# A nanobody against a type II secretion system F family protein from Ligilactobacillus animalis

Target sequence: MAKWTLRQQANFFDLLADLLTAGFSLKQALQSLKMFLPKNGLATVIAELENGQSFSQALRSKVTTNIYCQLVIAEKHGSVDQSVLQLGKYLKKACATT

Starting nanobody, numbered sequentially rather than by an antibody scheme: EVQLVESGGGLVQPGGSLRLSCAASGRTSGIFAMGWFRQAPGKGRELVASIFSRNDIKYYPDSVEGRFTISRDNAKRMVYLQMNSLRAEDTAVYYCAALVLLSRGGFTVYWGQGTQVTVSS

Predicted starting complex, target first:
Amino acid sequence: MAKWTLRQQANFFDLLADLLTAGFSLKQALQSLKMFLPKNGLATVIAELENGQSFSQALRSKVTTNIYCQLVIAEKHGSVDQSVLQLGKYLKKACATT
Amino acid sequence: EVQLVESGGGLVQPGGSLRLSCAASGRTSGIFAMGWFRQAPGKGRELVASIFSRNDIKYYPDSVEGRFTISRDNAKRMVYLQMNSLRAEDTAVYYCAALVLLSRGGFTVYWGQGTQVTVSS
């Protein structure tokens, strides 16, 4: 599968960050998005999570190595929600220069 | 609590265009996303476009990418689907849907009654 563009990565984390800010857990956020994502896009990531893949592993082929590594570390430390919020802010800023 | 009403369906020739409209009413403040889905005879419902309210992020499956465009007018509480270069396989009932966030981390989805699109020569 092709790696996501910077914009696609930004969009993913922006959507998750919005839902976490609204008080959803990561699992609730992903479940709410499932129907409104195309199967050949973010819905594939959600399907891998449902099949038992970790969050970092579901995203491994989609995100940059730096983001993947941050997510692996966040999973070990139980800080995935904080990492998602920070990535949402960072990637949105990185994409502001079209 | 949210009502959705689709319009704009009809009969069109292959290669033609249609614009579907979805009017939202009721308690619309919790709408996080809007989408268009379609269901052909004997098939399940499939997403053909989605738009996320806060950031205007849009998604399309490969089958309609480049031919369909979702858009919205927040002042009028309207969501649109512009369908260009229509094909026979686009024939389906098209449904508008709203993803609504609830105050305790739950969610629900509201559906319209659908509008028929028929692409036939």
């Amino acid at each position: 599968m092709a790696k996501w563009t910077l914009r696609q990565q930004a969009n993913f984390f922006d959507l998750l960050a919005d839902l976490l800010t609204a008080g959803f857990s990561l699992k609730q956020a992903l479940q709410s998005l499932k129907m409104f994502l195309p199967k050949n896009g973010l819905a594939t990531v959600i399907a891998e999570l449902e099949n038992g893949q970790s969050f970092s592993q579901a995203l491994r082929s989609k995100v940059t190595t730096n983001i993947y590594c941050q997510l692996v570390i966040a999973e070990k430390h139980g800080s995935v929600d904080q990492s998602v919020l920070q990535l949402g802010k960072y990637l949105k800023k990185a994409c502001a220069t079209t | 609590e949210v009502q959705l009403v689709e319009s704009g369906g009809g009969l069109v020739q292959p290669g033609g265009s249609l614009r579907l409209s979805c009017a939202a009413s009721g308690r619309t403040s919790g709408i996080f996303a809007m989408g268009w889905f379609r269901q052909a005879p004997g098939k399940g419902r499939e997403l053909v476009a989605s738009i996320f309210s806060r950031n205007d992020i849009k998604y399309y499956p490969d089958s309609v990418e480049g031919r369909f465009t979702i858009s919205r007018d927040n002042a009028k509480r309207m969501v649109y689907l512009q369908m260009n270069s229509l094909r026979a396989e686009d024939t389906a009932v098209y449904y508008c849907a709203a993803l609504v966030l609830l105050s305790r981390g739950g969610f629900t989805v509201y559906w319209g009654q659908g509008t028929q699109v028929t692409v036939s020569s």

The structures and binding effects described here are a prediction model's presumably sensible estimates, and none was measured.

## CDR2 and binder position 101

The first variant swapped S to D at position 50 and Y to R at position 59, and computed binding fell sharply from the starting design. Binder S50 had rested on target F36 and hydrogen-bonded to its backbone, while binder Y59 had covered target L15, L37, P38 and L42. The variant could not be placed reliably. Charges probably suited this nonpolar surface poorly, though neither swap was tested alone.

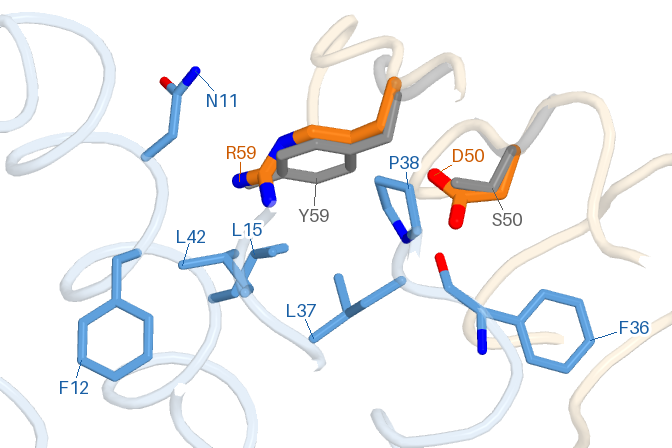
S to D at 50 and Y to R at 59, laid onto the earlier pose near target L15, F36, L37 and P38, with old side chains gray, new ones orange and target residues blue. The close-ups each come from a single predicted structure, whose polar contacts are dashed; some don't hold up in repeat predictions, and the text doesn't count them.

Pairing S to T at position 50 with L to P at position 101 was expected to reduce affinity greatly. Threonine kept serine's contacts, but proline touched only target F24, where leucine had also reached L19. Nearby, binder F52 lost target L33, binder Y59 lost target L15, and binder N55 lost its hydrogen bond to target D18. The short, rigid proline was a plausible cause, although threonine may have contributed.

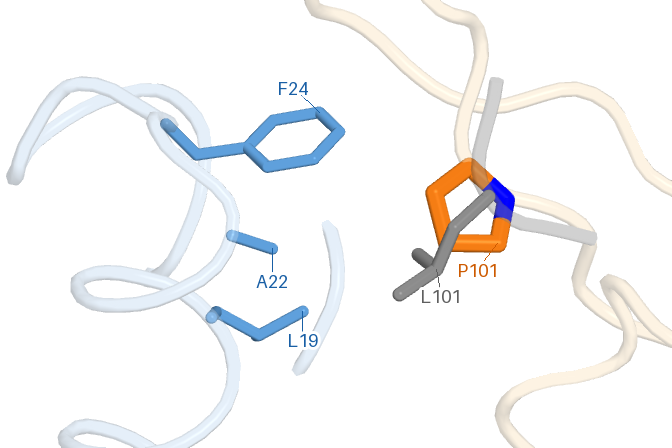
L to P at 101, beside target L19, A22 and F24.

With L to I at position 101 alone, computed binding went down. Isoleucine likewise kept target F24 and missed L19, and the hydrogen bond from binder N55 to target D18 again disappeared. Since both side chains are nonpolar and equal in size, leucine's shape seemed to matter.

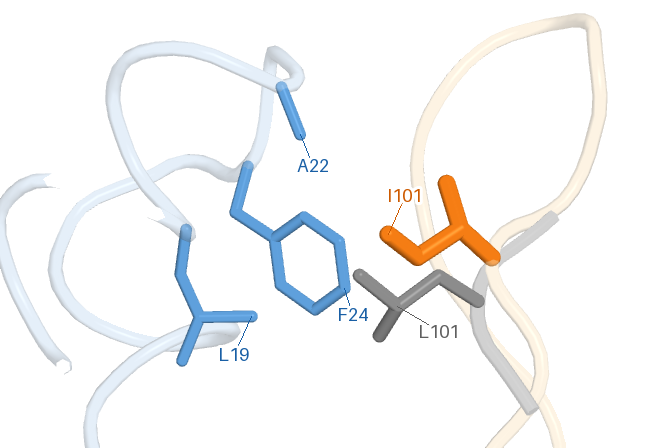
L to I at 101, with target L19, A22 and F24.

Swapping S to W at position 50 and L to M at position 101 sent computed binding far down. No dependable complex emerged, so the new contacts were unknown. Tryptophan may have been too bulky for serine's place against target F36, but its effect could not be separated from methionine's.

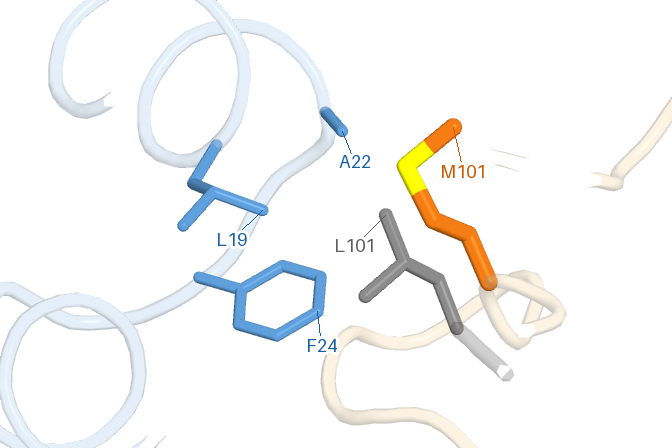
L to M at 101, near target L19, A22 and F24.

## The nonpolar surface around target F36

F to D at position 52, together with V to K at position 109, was expected to reduce affinity substantially. Binder F52 had spanned target L15, L33 and L37, whereas aspartate reached only L15. Lysine stayed against target M35 and F36, as valine had. Both swaps brought charge onto nonpolar side chains, which probably cost hydration without supplying a partner.

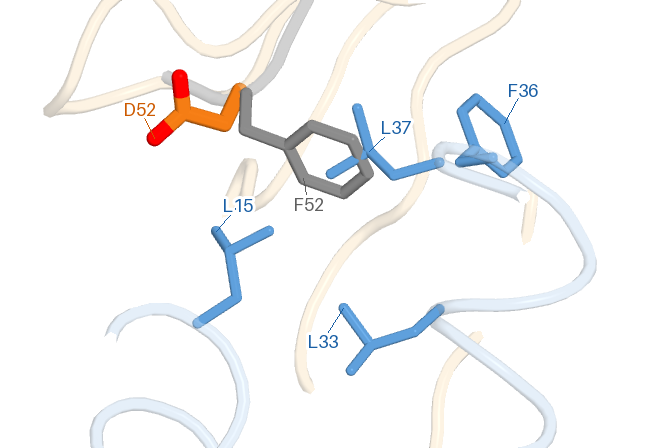
F to D at 52, among target L15, L33, F36 and L37.

Computed binding dropped with A to I at position 97 and G to T at position 106. Position 97 still met target F36, and 106 still only grazed target F24. However, binder F37 lost target F36, binder L47 lost target L37, and binder N55 lost its bond to target D18, while binder P61 gained target P38. The larger isoleucine may have crowded its neighbours.

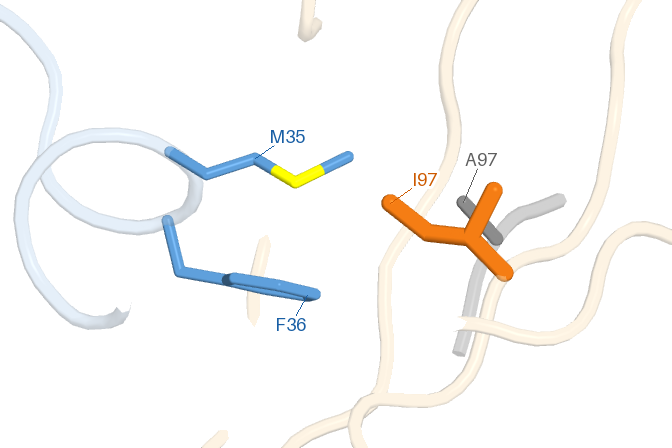
A to I at 97, next to target M35 and F36.

A variant with A to F at position 33 and F to V at position 107 showed a large fall in computed binding. Binder A33 had touched target F36, and binder F107 had lain on target Q31 and S32. The new arrangement was too uncertain to interpret, though an added ring at 33 could have taken space that target F36 needed.

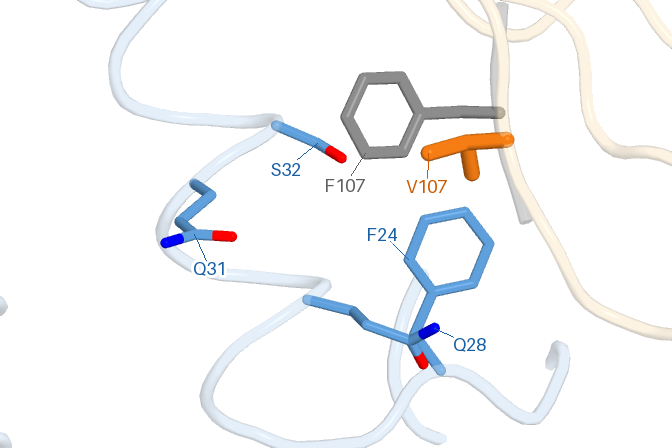
F to V at 107, with target F24, Q28, Q31 and S32.

## The CDR loops and the interface rim

N to Q at position 55 with F to A at position 107 was expected to enhance affinity, and this variant replaced the starting design as the running best. Asparagine had hydrogen-bonded to target D14 and D18; glutamine kept the D18 bond and leaned on D14 and L15. Alanine touched target F24 in place of Q31 and S32. The gain came although binder F37 lost target M35 and binder D62 lost its bond to target N40. This variant alone could not show which swap helped.

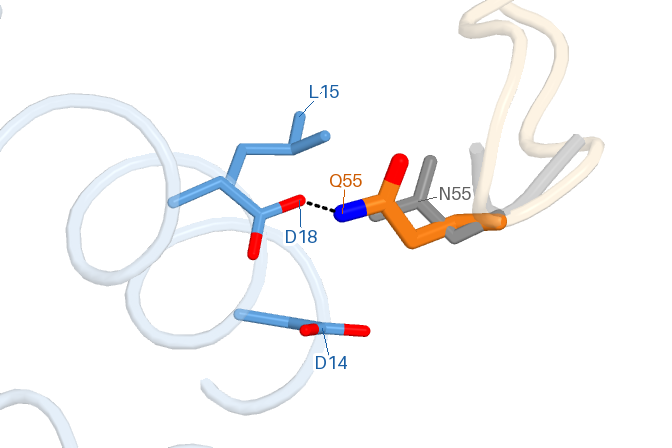
N to Q at 55, beside target D14, L15 and D18.

On that new background, G to K at position 35 and G to N at position 105 drove computed binding steeply down. Binder G35 had just brushed target F36, and binder G105 had skimmed target A22, G23, F24 and Q28. Without a trustworthy structure, one possible explanation was that a long, charged lysine did not fit beside the target's ring.

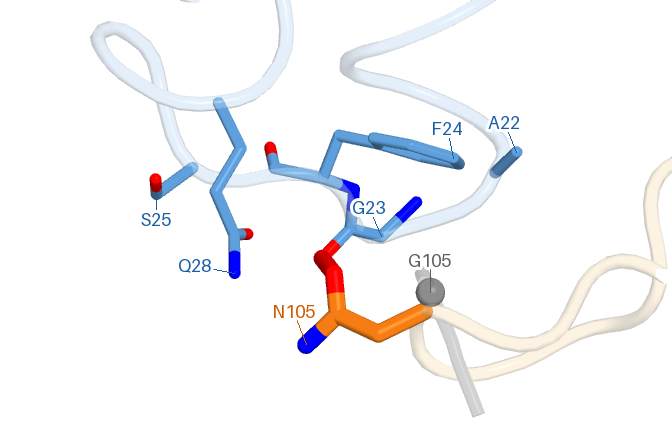
G to N at 105, near target A22, G23, F24 and Q28.

T to E at position 108 left computed binding about level, and the swap was not kept. Neither side chain made lasting contact with the target, which probably explained why charge was tolerated here.

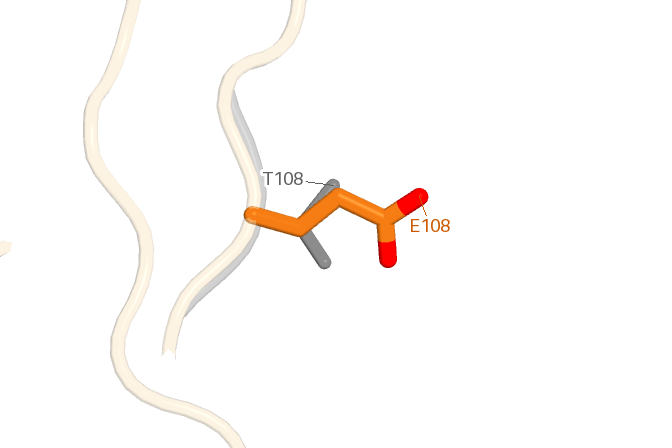
T to E at 108, with no target residue near enough to draw.

Computed binding went up with S to I at position 53, which joined Q55 and A107 in the running best. Neither serine nor isoleucine touched the target consistently, so the contacts did not explain the gain. An influence on the shape of CDR2 was conceivable.

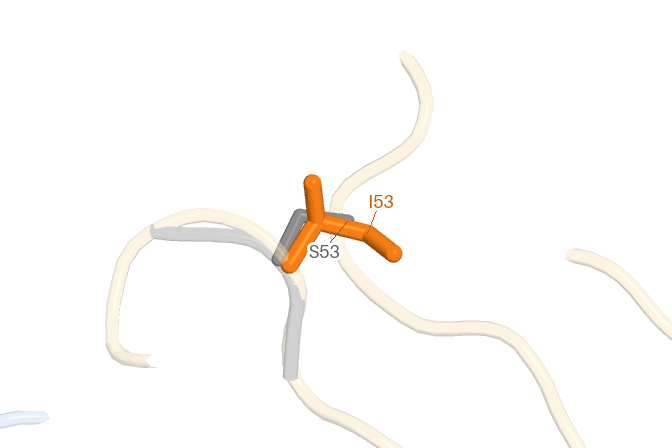
S to I at 53, with no target residue within drawing range.

## Around target D18 and L19

F to I at position 32 was expected to reduce affinity. The phenylalanine ring had lain across target D18 and L19, but isoleucine met only L19. Binder L101 also traded target L19 for A22, and binder A97 lost target F36. A broad, flat ring apparently filled this site better than a branched chain.

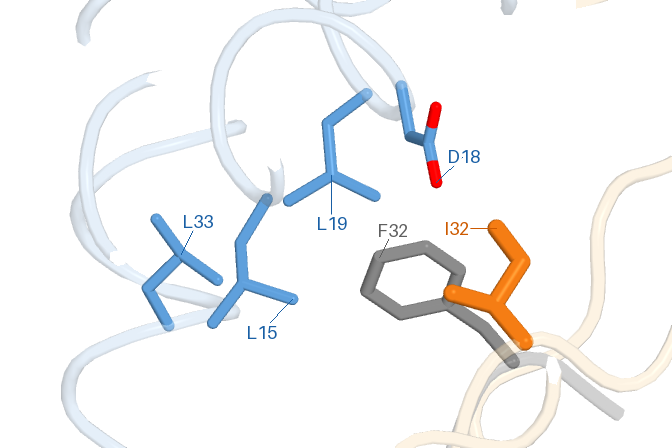
F to I at 32, with target L15, D18, L19 and L33.

The reversal, Q to N at position 55, made little difference to computed binding, so Q55 stayed. Asparagine again hydrogen-bonded to target D14 and D18, giving up glutamine's contact with L15. Either amide seemed adequate, which suggested that alanine at binder position 107 had supplied the earlier paired gain.

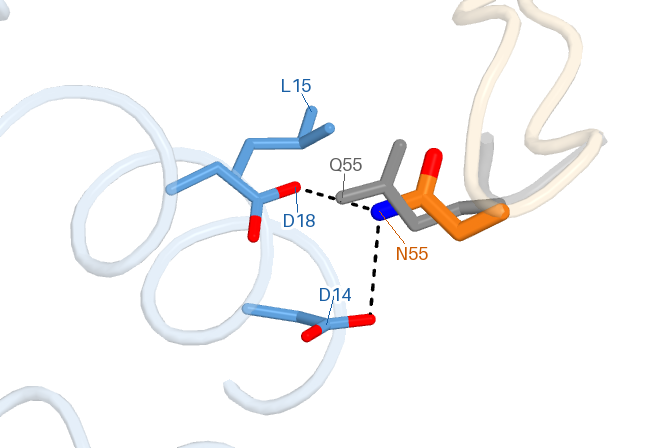
Q to N at 55, facing target D14, L15 and D18.

With F to Y at position 32 and G to Y at position 105, expected affinity was essentially unchanged, and neither swap was carried forward. Binder Y32 preserved the ring's contacts, reached target L15 and hydrogen-bonded to target D18. Binder Y105 found no stable partner, where glycine had grazed target A22. Elsewhere, binder L101 gained target A22 and binder W111 lost target M35. The added contacts brought no net benefit in this pairing.

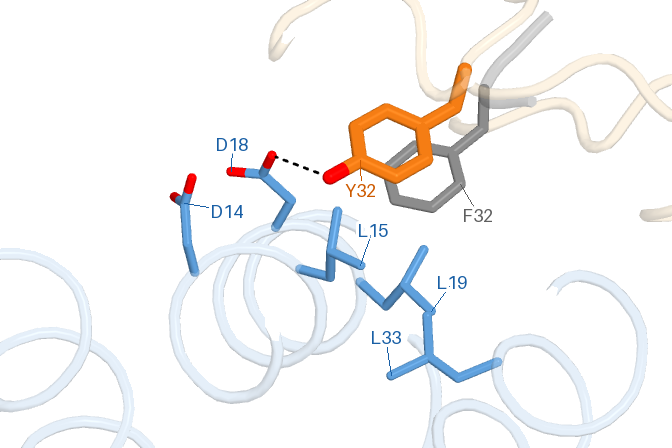
F to Y at 32, near target D14, L15, D18 and L19.

F to E at position 32 lowered computed binding severely. Glutamate touched target L19 and F24 but placed its negative charge near target D18, where the neutral ring had rested, so repulsion was a likely cause. Among other shifts, binder R54 lost its salt bridge to target D14 and binder I57 lost target N11. New contacts from binder Y59 to target N11 and L15 evidently did not compensate.

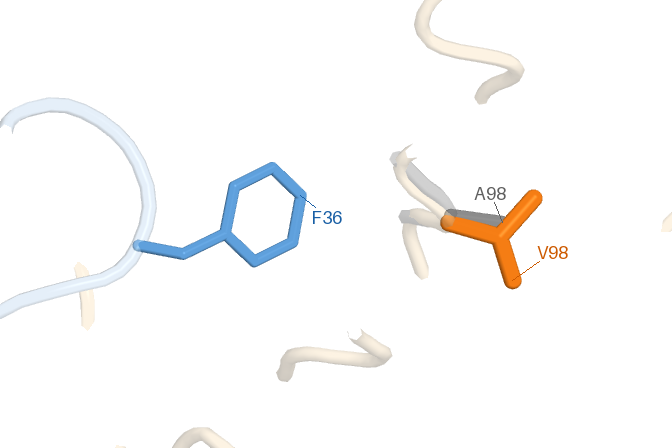
A to V at 98, beside target F36.



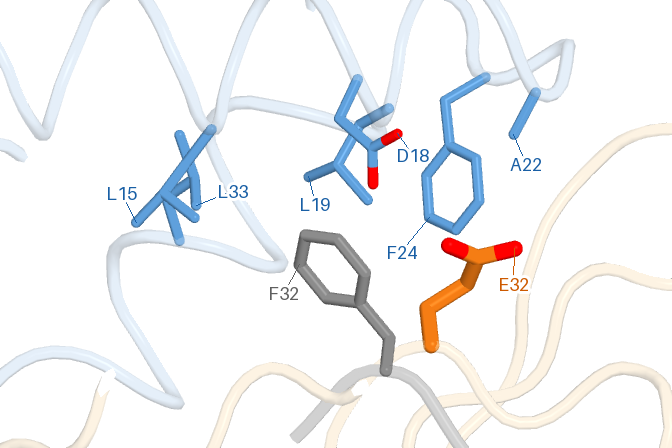
F to E at 32, beside target D18, L19 and F24.

Just before that glutamate variant, A to V at position 98 had been tried on the same running best and had left computed binding about the same. Both side chains only grazed target F36, and binder W111 lost target M35 at no evident cost. That swap was not kept either.

## Along target S32 to P38

Y to W at position 59 combined with L to I at position 99 was expected to reduce affinity. Tryptophan retained target L37 and P38, and isoleucine retained target S32 and F36. The differences lay elsewhere: binder F32 traded target D18 for L33, binder L47 lost target L37, and binder A97 lost target F36. Either new shape may have disturbed the surrounding fit.

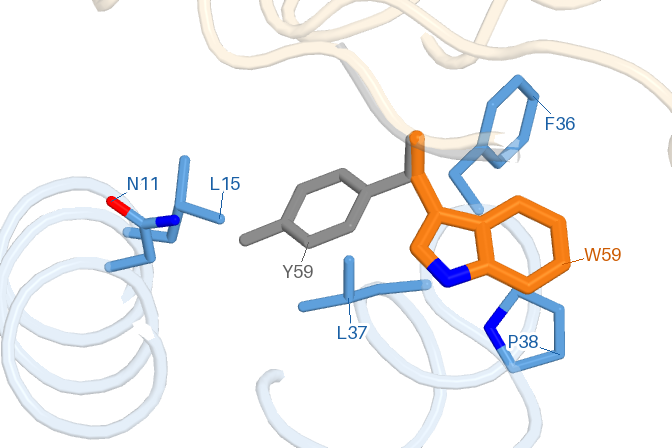
Y to W at 59, with target N11, L15, L37 and P38.

## The whole interface

The best design overall carried S to I at position 53, N to Q at position 55 and F to A at position 107. Its interface was predicted with confidence, and its computed binding was higher than the starting design's.

Final sequence: EVQLVESGGGLVQPGGSLRLSCAASGRTSGIFAMGWFRQAPGKGRELVASIFIRQDIKYYPDSVEGRFTISRDNAKRMVYLQMNSLRAEDTAVYYCAALVLLSRGGATVYWGQGTQVTVSS

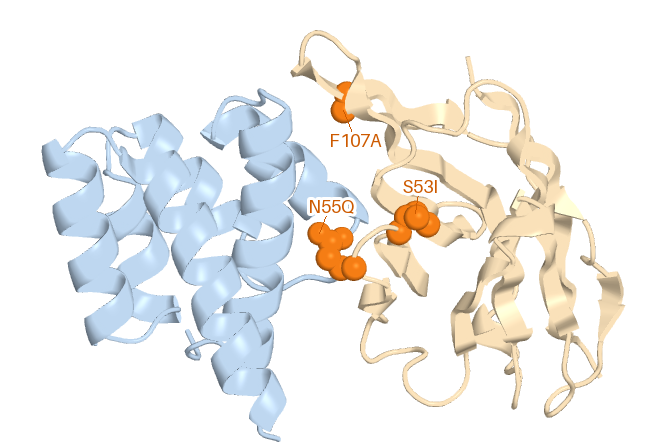
The final complex, with the target pale blue, the binder pale orange and the changed side chains at 53, 55 and 107 as orange spheres.

The predictions favored a close, largely nonpolar fit around target F36. Small binder residues A33, G35, S50 and A97 sat alongside the larger F37, L47, L99 and V109, with S50 bonding to the target backbone. Aromatic binder residues F52 and Y59 extended this surface across target L15, L33, L37 and P38.

Near target D18 and L19, they favored an aromatic ring at binder position 32, leucine at 101 and either amide at 55, while binder R54 paired with target D14 and D18. Isoleucine at 53 was preferred for unclear reasons, and alanine at 107 probably helped.

The predictions argued against a negative charge at 32 and against isoleucine at 32 or 101. On the less certain evidence of paired swaps, they also discouraged charges facing the nonpolar surface and added bulk at the small positions around target F36.